Student: The target is YALI0F21373p from Yarrowia: MPGKYTLDVEIPFPNDRQAQIVCTTISQDKPLKADELSHELTTKGSSLLIHFAAASNRSLRVGVNNMMDNIGTAIECLDELDLDKFGP

The starting nanobody, numbered sequentially along its chain, is: EVQLVESGGGLVKPGGSLRLSCAASGFYSSILTMAWFRQAPGKEREFVSAIILGDGIKYADSVKGRFTISRDNAKNSLYLQMNSLRAEDTAVYYCAVSVLRGTGKSDSYWGQGTLVTVSS

In silico complex, binder last:
Amino acid sequence: MPGKYTLDVEIPFPNDRQAQIVCTTISQDKPLKADELSHELTTKGSSLLIHFAAASNRSLRVGVNNMMDNIGTAIECLDELDLDKFGP
Amino acid sequence: EVQLVESGGGLVKPGGSLRLSCAASGFYSSILTMAWFRQAPGKEREFVSAIILGDGIKYADSVKGRFTISRDNAKNSLYLQMNSLRAEDTAVYYCAVSVLRGTGKSDSYWGQGTLVTVSS
């Protein structure tokens, strides 16, 4: 039985376009340990929906934290071009 | 290994046009931003244009209306169409990308640059 521990997250965005852009961007990464953690990203209108499934609470916690950090980075790109990331 | 190779630079008269290309390869992670920068002799590198998250487009004020950035997602190629060129556009043009590394961190990569000279 894959993924005994689950979590659903909904993140609202100002419009459908931004939700889809973040969904598409984050979905480009392939999971490295799919038998320990899986996630599914979809959009519903202006919301990003994420379903997590993990083999343990630890894997769920680590995977959710990593995903939130990645989404945060993508959201920063939506709001403002951060040229400091292209340092000398 | 991530590699960025610019091409399309050259000598052009004022009012002319050039199309720059940047071929990107070796990516295994999500691309956050693809951008063009330029550096004129004796000046600091400056932002020209970017595509953010494959969709949002930004231009420096000095190039708006004259330059058009575009991307070919299938080839991971970035383009800059430069029209109505002026002597002040003379610079080495650099392609740069920012990629998501995981854990909310990103890495950046730069090409070697392609020279654009606008002169009579």

Tutor: All the structures and binding outcomes here are predicted, and none is measured.

Student: How does the binder swap S98L affect affinity for the target?

Tutor: Predicted affinity increases. In the binder's CDR3 loop, Ser98 rests against target Phe86. Leucine keeps that contact and also reaches target Lys85, probably covering more nonpolar surface. S98L joins the parent sequence, the best design so far, on which each round builds.

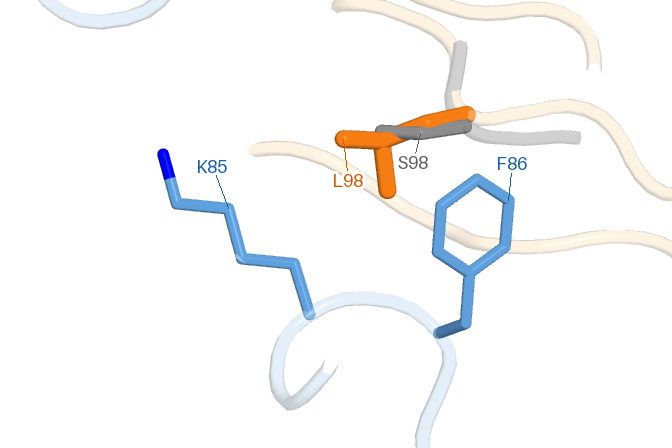
S98L, with the old side chain in gray, the new one in orange, and target Lys85 and Phe86 in blue. Each close-up shows one of several predicted models, with close polar atoms joined by dashes; the text follows the consensus of the predictions, so the two can differ.

Student: Should I expect I31H to boost binding?

Tutor: No, expect about the same binding. Ile31 in CDR1 hydrogen-bonds to target Gln28 through its backbone. Histidine also bonds to Gln28 and touches target Thr25, but binder Ser30 loses its bonds to target Asp29. Gains and losses may cancel, and the parent sequence stays.

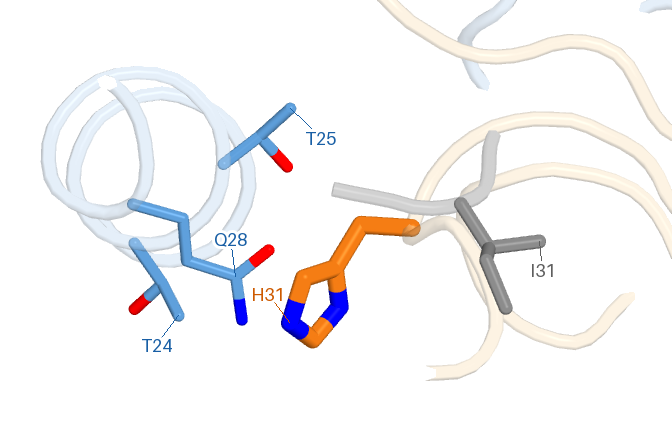
I31H near target Thr24, Thr25 and Gln28, with the old binder laid onto the new pose.

Student: If A35F were made, would binding suffer?

Tutor: Yes, predicted binding suffers badly. Ala35 in CDR1 sits against target Phe86, and the variant cannot be placed reliably on the target. A phenyl ring probably overfills a space suited to a methyl group, so alanine stays.

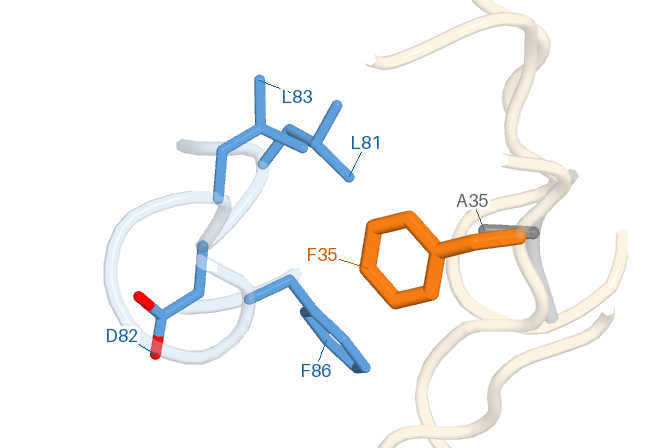
A35F with target Leu81, Asp82, Leu83 and Phe86.

Student: What does L53A do to affinity?

Tutor: Computed affinity decreases. Leu53 in CDR2 nestles among Ile21, Thr25, Cys77 and Leu78 on the target's helices. Alanine gives no dependable pose and is presumably too short to cover this largely nonpolar patch. Leucine is kept.

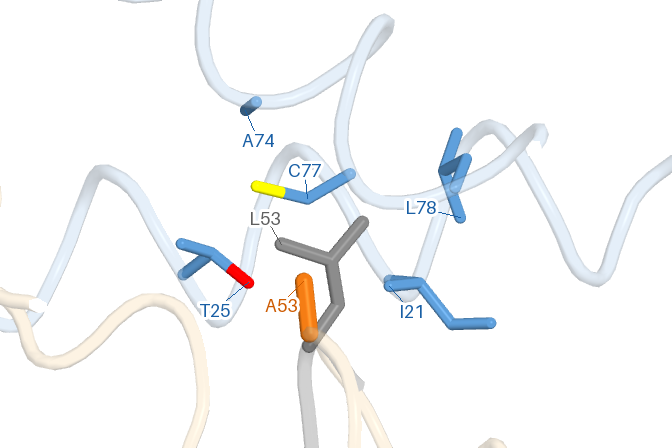
L53A among target Ile21, Thr25, Ala74, Cys77 and Leu78.

Student: Is L98W likely to strengthen binding?

Tutor: No, expect a steep decline. Leu98 lies against target Lys85 and Phe86, whereas tryptophan leaves the binder's placement uncertain. Its rigid double ring may be too bulky here, and the swap is dropped.

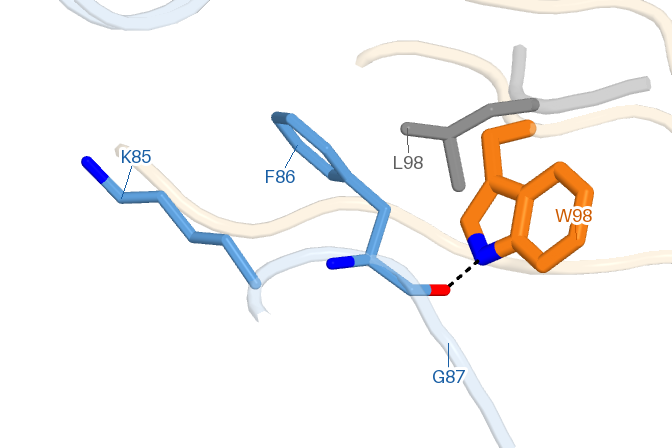
L98W beside target Lys85, Phe86 and Gly87.

Student: Would V97I hurt binding?

Tutor: No, it is predicted to hold steady. Both valine and isoleucine at this CDR3 position only graze target Phe86, so the extra carbon seems to have little to act on. The parent sequence keeps valine.

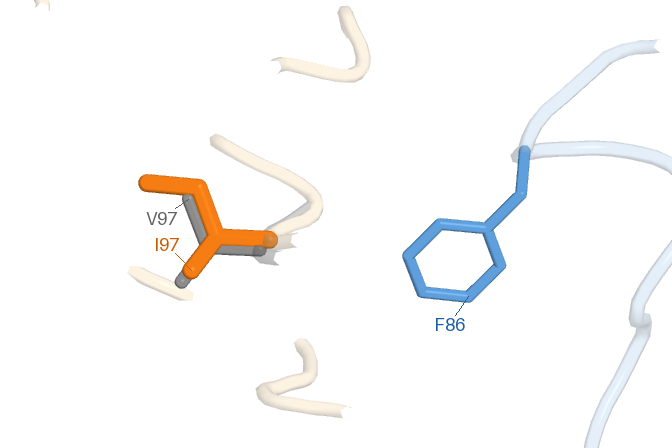
V97I near target Phe86.

Student: Evaluate the effect of L53W on affinity.

Tutor: Modelled affinity decreases. Tryptophan retains leucine's partners and adds target Val22, Ala74 and Ile75. However, binder Ile31, Ile52 and Asp55 lose contacts with target Gln28, Cys77 and Ile21, respectively. The large ring may gain surface by displacing its neighbors, so Leu53 stays.

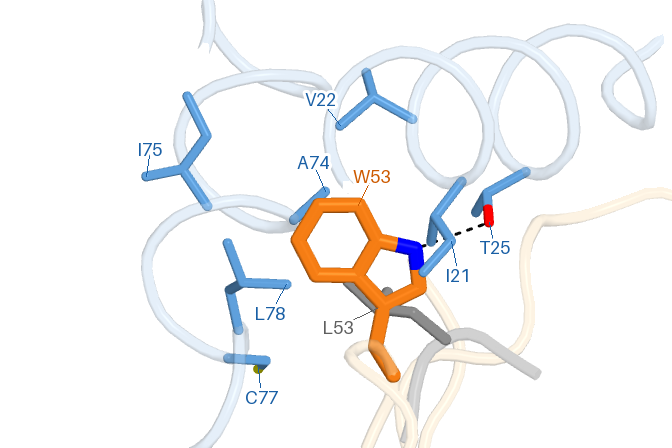
L53W among target Ile21, Val22, Thr25, Ala74, Ile75, Cys77 and Leu78.

Student: Should I expect a boost from K58F?

Tutor: No, expect a large decline. Lys58 in CDR2 leans on target Leu81, and phenylalanine yields no trustworthy pose. A ring might seem a good partner for leucine, so that contact alone doesn't explain the result. Lysine remains.

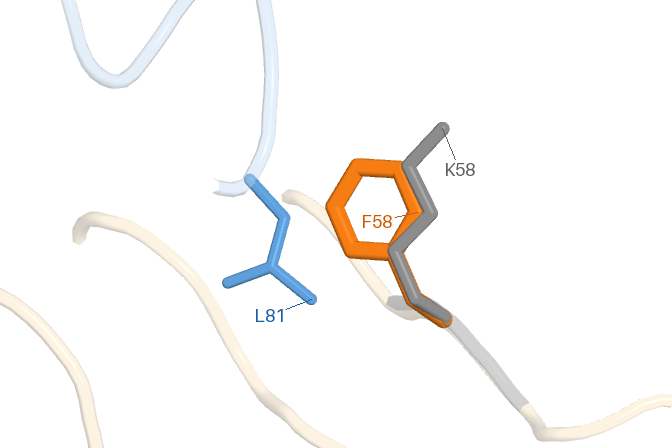
K58F near target Leu81, with the variant laid onto the earlier design's pose.

Student: Would binding suffer with D55R?

Tutor: Yes, severely, according to the prediction. Asp55 in CDR2 forms a salt bridge with target Arg17 and touches target Ile21. The variant has no reliable placement, plausibly because attraction becomes repulsion between positive charges. Aspartate is retained.

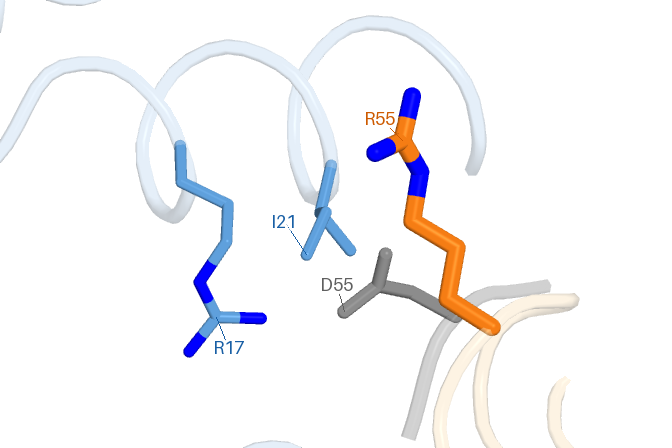
D55R with target Arg17 and Ile21.

Student: How does L98E change affinity?

Tutor: Predicted affinity falls. Glutamate still meets target Lys85 and Phe86 and even forms a salt bridge with the lysine, but binder Ala35 loses touch with Phe86. The ion pair may not repay the cost of drawing a charge out of water beside that ring. Leu98 stays.

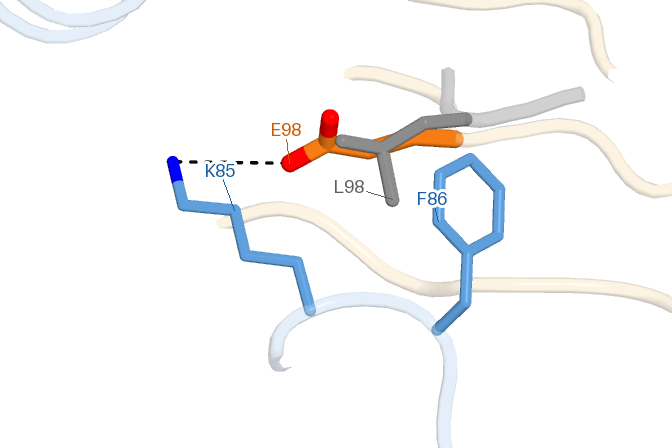
L98E beside target Lys85 and Phe86.

Student: Should K105G improve binding?

Tutor: Yes, a boost is predicted. Lys105 in CDR3 has no consistent partner, while glycine's backbone hydrogen-bonds to target Thr73. Nearby, binder Gly102 gains a backbone bond to target Asn70, as binder Thr103 loses its bonds to target Asn66 and Asn70. Binder Ser29 and Ser30 also gain bonds to target Asp29. Glycine's flexibility probably lets the loop settle more comfortably against the helix, and K105G enters the parent sequence.

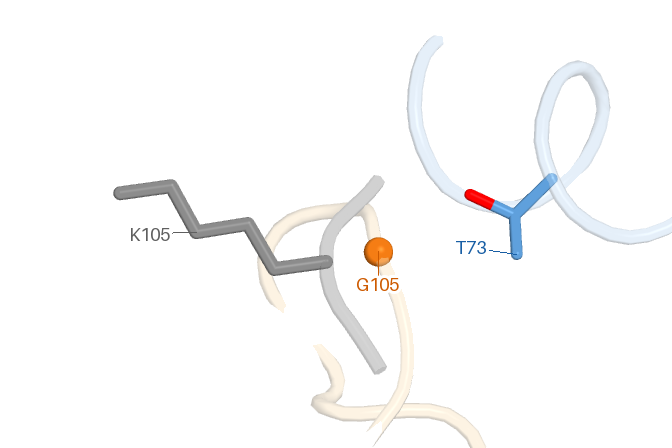
K105G near target Thr73.

Student: If G105I were made, would binding weaken?

Tutor: Yes, it is expected to weaken. Isoleucine loses this position's bond to target Thr73, and the loop's hydrogen bonds return to their earlier pattern. Neither lysine nor isoleucine finds a lasting partner, suggesting that backbone freedom is what counts here. Glycine stays.

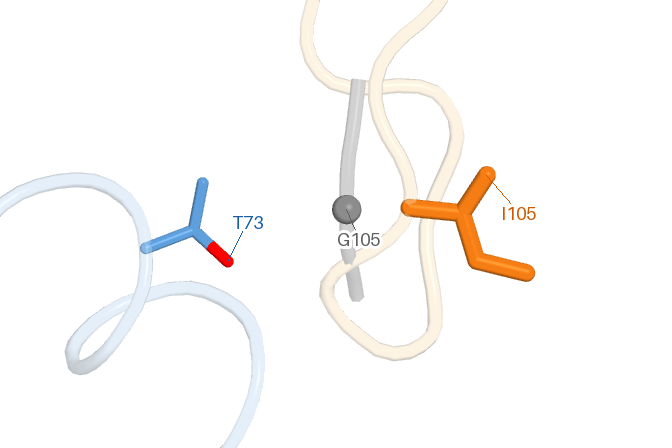
G105I near target Thr73.

Student: What is the effect of L98W now that the parent sequence has Gly105?

Tutor: Computed affinity drops sharply. Tryptophan touches target Phe86 but gives up Lys85, while binder Ala35 and Ala96 lose their packing against Phe86 and binder Ser108 loses its bond to that residue's backbone. This supports the idea that bulk disrupts the pocket around Phe86. Leucine is kept.

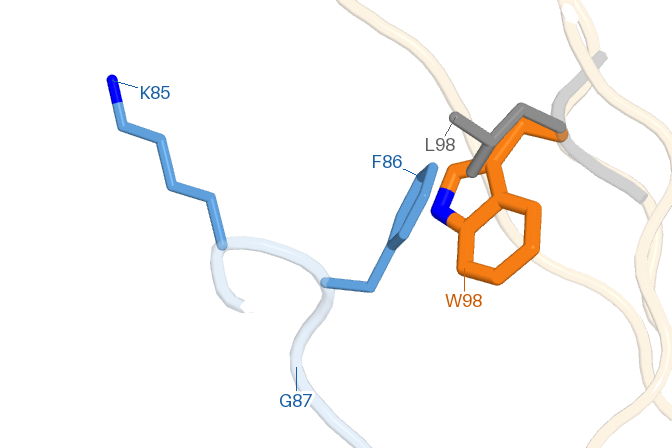
L98W with target Lys85, Phe86 and Gly87.

Student: And should I expect D55R to help this parent sequence?

Tutor: No, expect a decline. Arginine preserves the contact with target Ile21, but the salt bridge is gone and its positive charge sits close to target Arg17. Repulsion is the likely cost, so Asp55 remains.

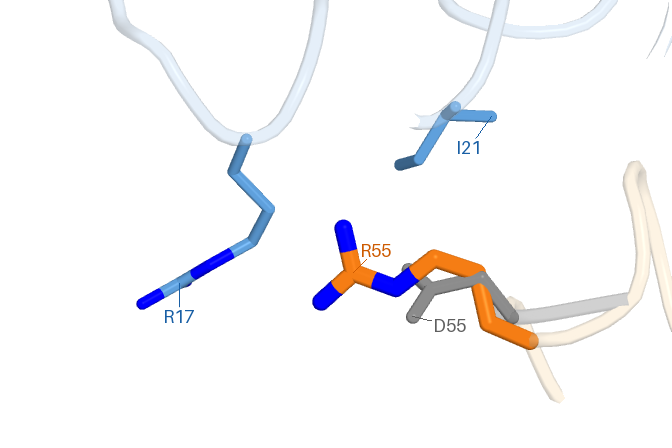
D55R beside target Arg17 and Ile21.

Student: Would G102S harm binding?

Tutor: Yes, modelled binding suffers. Gly102 in CDR3 bonds through its backbone to target Asn70. Serine merely brushes target Asn66, and binder Gly104 loses its Asn70 bond too. Even a small side chain may disfavor the loop shape behind those bonds, and glycine is retained.

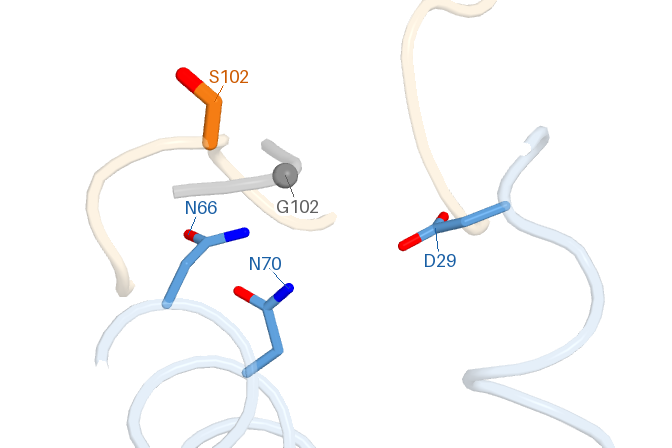
G102S near target Asp29, Asn66 and Asn70.

Student: Evaluate the effect of I52T on affinity.

Tutor: Predicted affinity increases greatly. Ile52 in CDR2 lies against target Cys77 and Leu81. Threonine instead hydrogen-bonds to the backbone of target Leu78 and contacts target Asp79. Binder Ala50 now meets Leu81 and binder Leu53 reaches target Ala74, though binder Asp55 parts from target Ile21. Threonine is branched like isoleucine but smaller, and its hydroxyl probably satisfies a backbone group that a hydrocarbon cannot. I52T is carried forward.

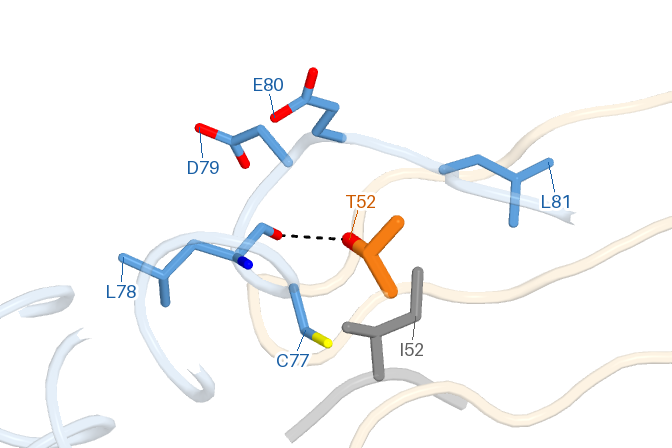
I52T along target Cys77, Leu78, Asp79, Glu80 and Leu81.

Student: If A96M were made, would binding suffer?

Tutor: Yes, a loss is predicted. Methionine at this CDR3 position touches target Phe86 as alanine does, but binder Thr33 and Ala35 lose contact with that residue, and binder Phe37 separates from target Leu83. The longer side chain seems to crowd the pocket, so alanine stays.

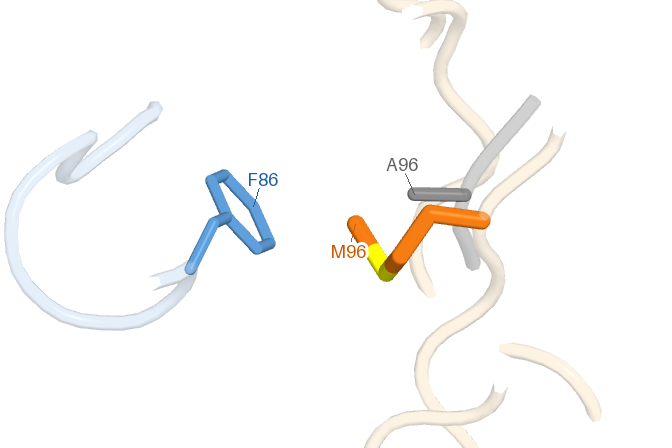
A96M beside target Phe86.

Student: Which design comes out best overall?

Tutor: The one carrying S98L, K105G and I52T, with a confidently modelled interface and far better predicted binding than the start: EVQLVESGGGLVKPGGSLRLSCAASGFYSSILTMAWFRQAPGKEREFVSAITLGDGIKYADSVKGRFTISRDNAKNSLYLQMNSLRAEDTAVYYCAVLVLRGTGGSDSYWGQGTLVTVSS

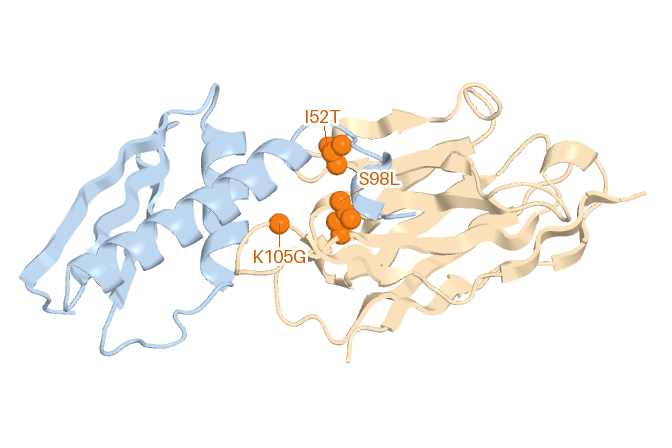
The whole final complex, with the target pale blue, the binder pale orange, and side chains that differ from the start as orange spheres.

Student: What does this target want from a binder?

Tutor: The predictions favor a snug, mostly nonpolar pocket around target Phe86, with small alanines at binder positions 35 and 96. At 98, leucine does better than serine, glutamate or tryptophan. The binder's framework residues Phe37, Phe47 and Trp110 help cover target Leu81, Leu83 and Phe86, although no round tests them.

In CDR2, they favor a small hydrogen-bonding threonine at 52, a medium-sized hydrophobic leucine at 53, a negative charge at 55 facing target Arg17, and lysine over phenylalanine at 58. In CDR3, they favor glycines at 102 and 105, where the backbone bonds to target Asn66, Asn70 and Thr73.

They argue against crowding Phe86, putting a positive charge beside Arg17, shrinking or enlarging binder Leu53, and adding side chains to those glycines. A new contact is best judged together with what its neighbors lose.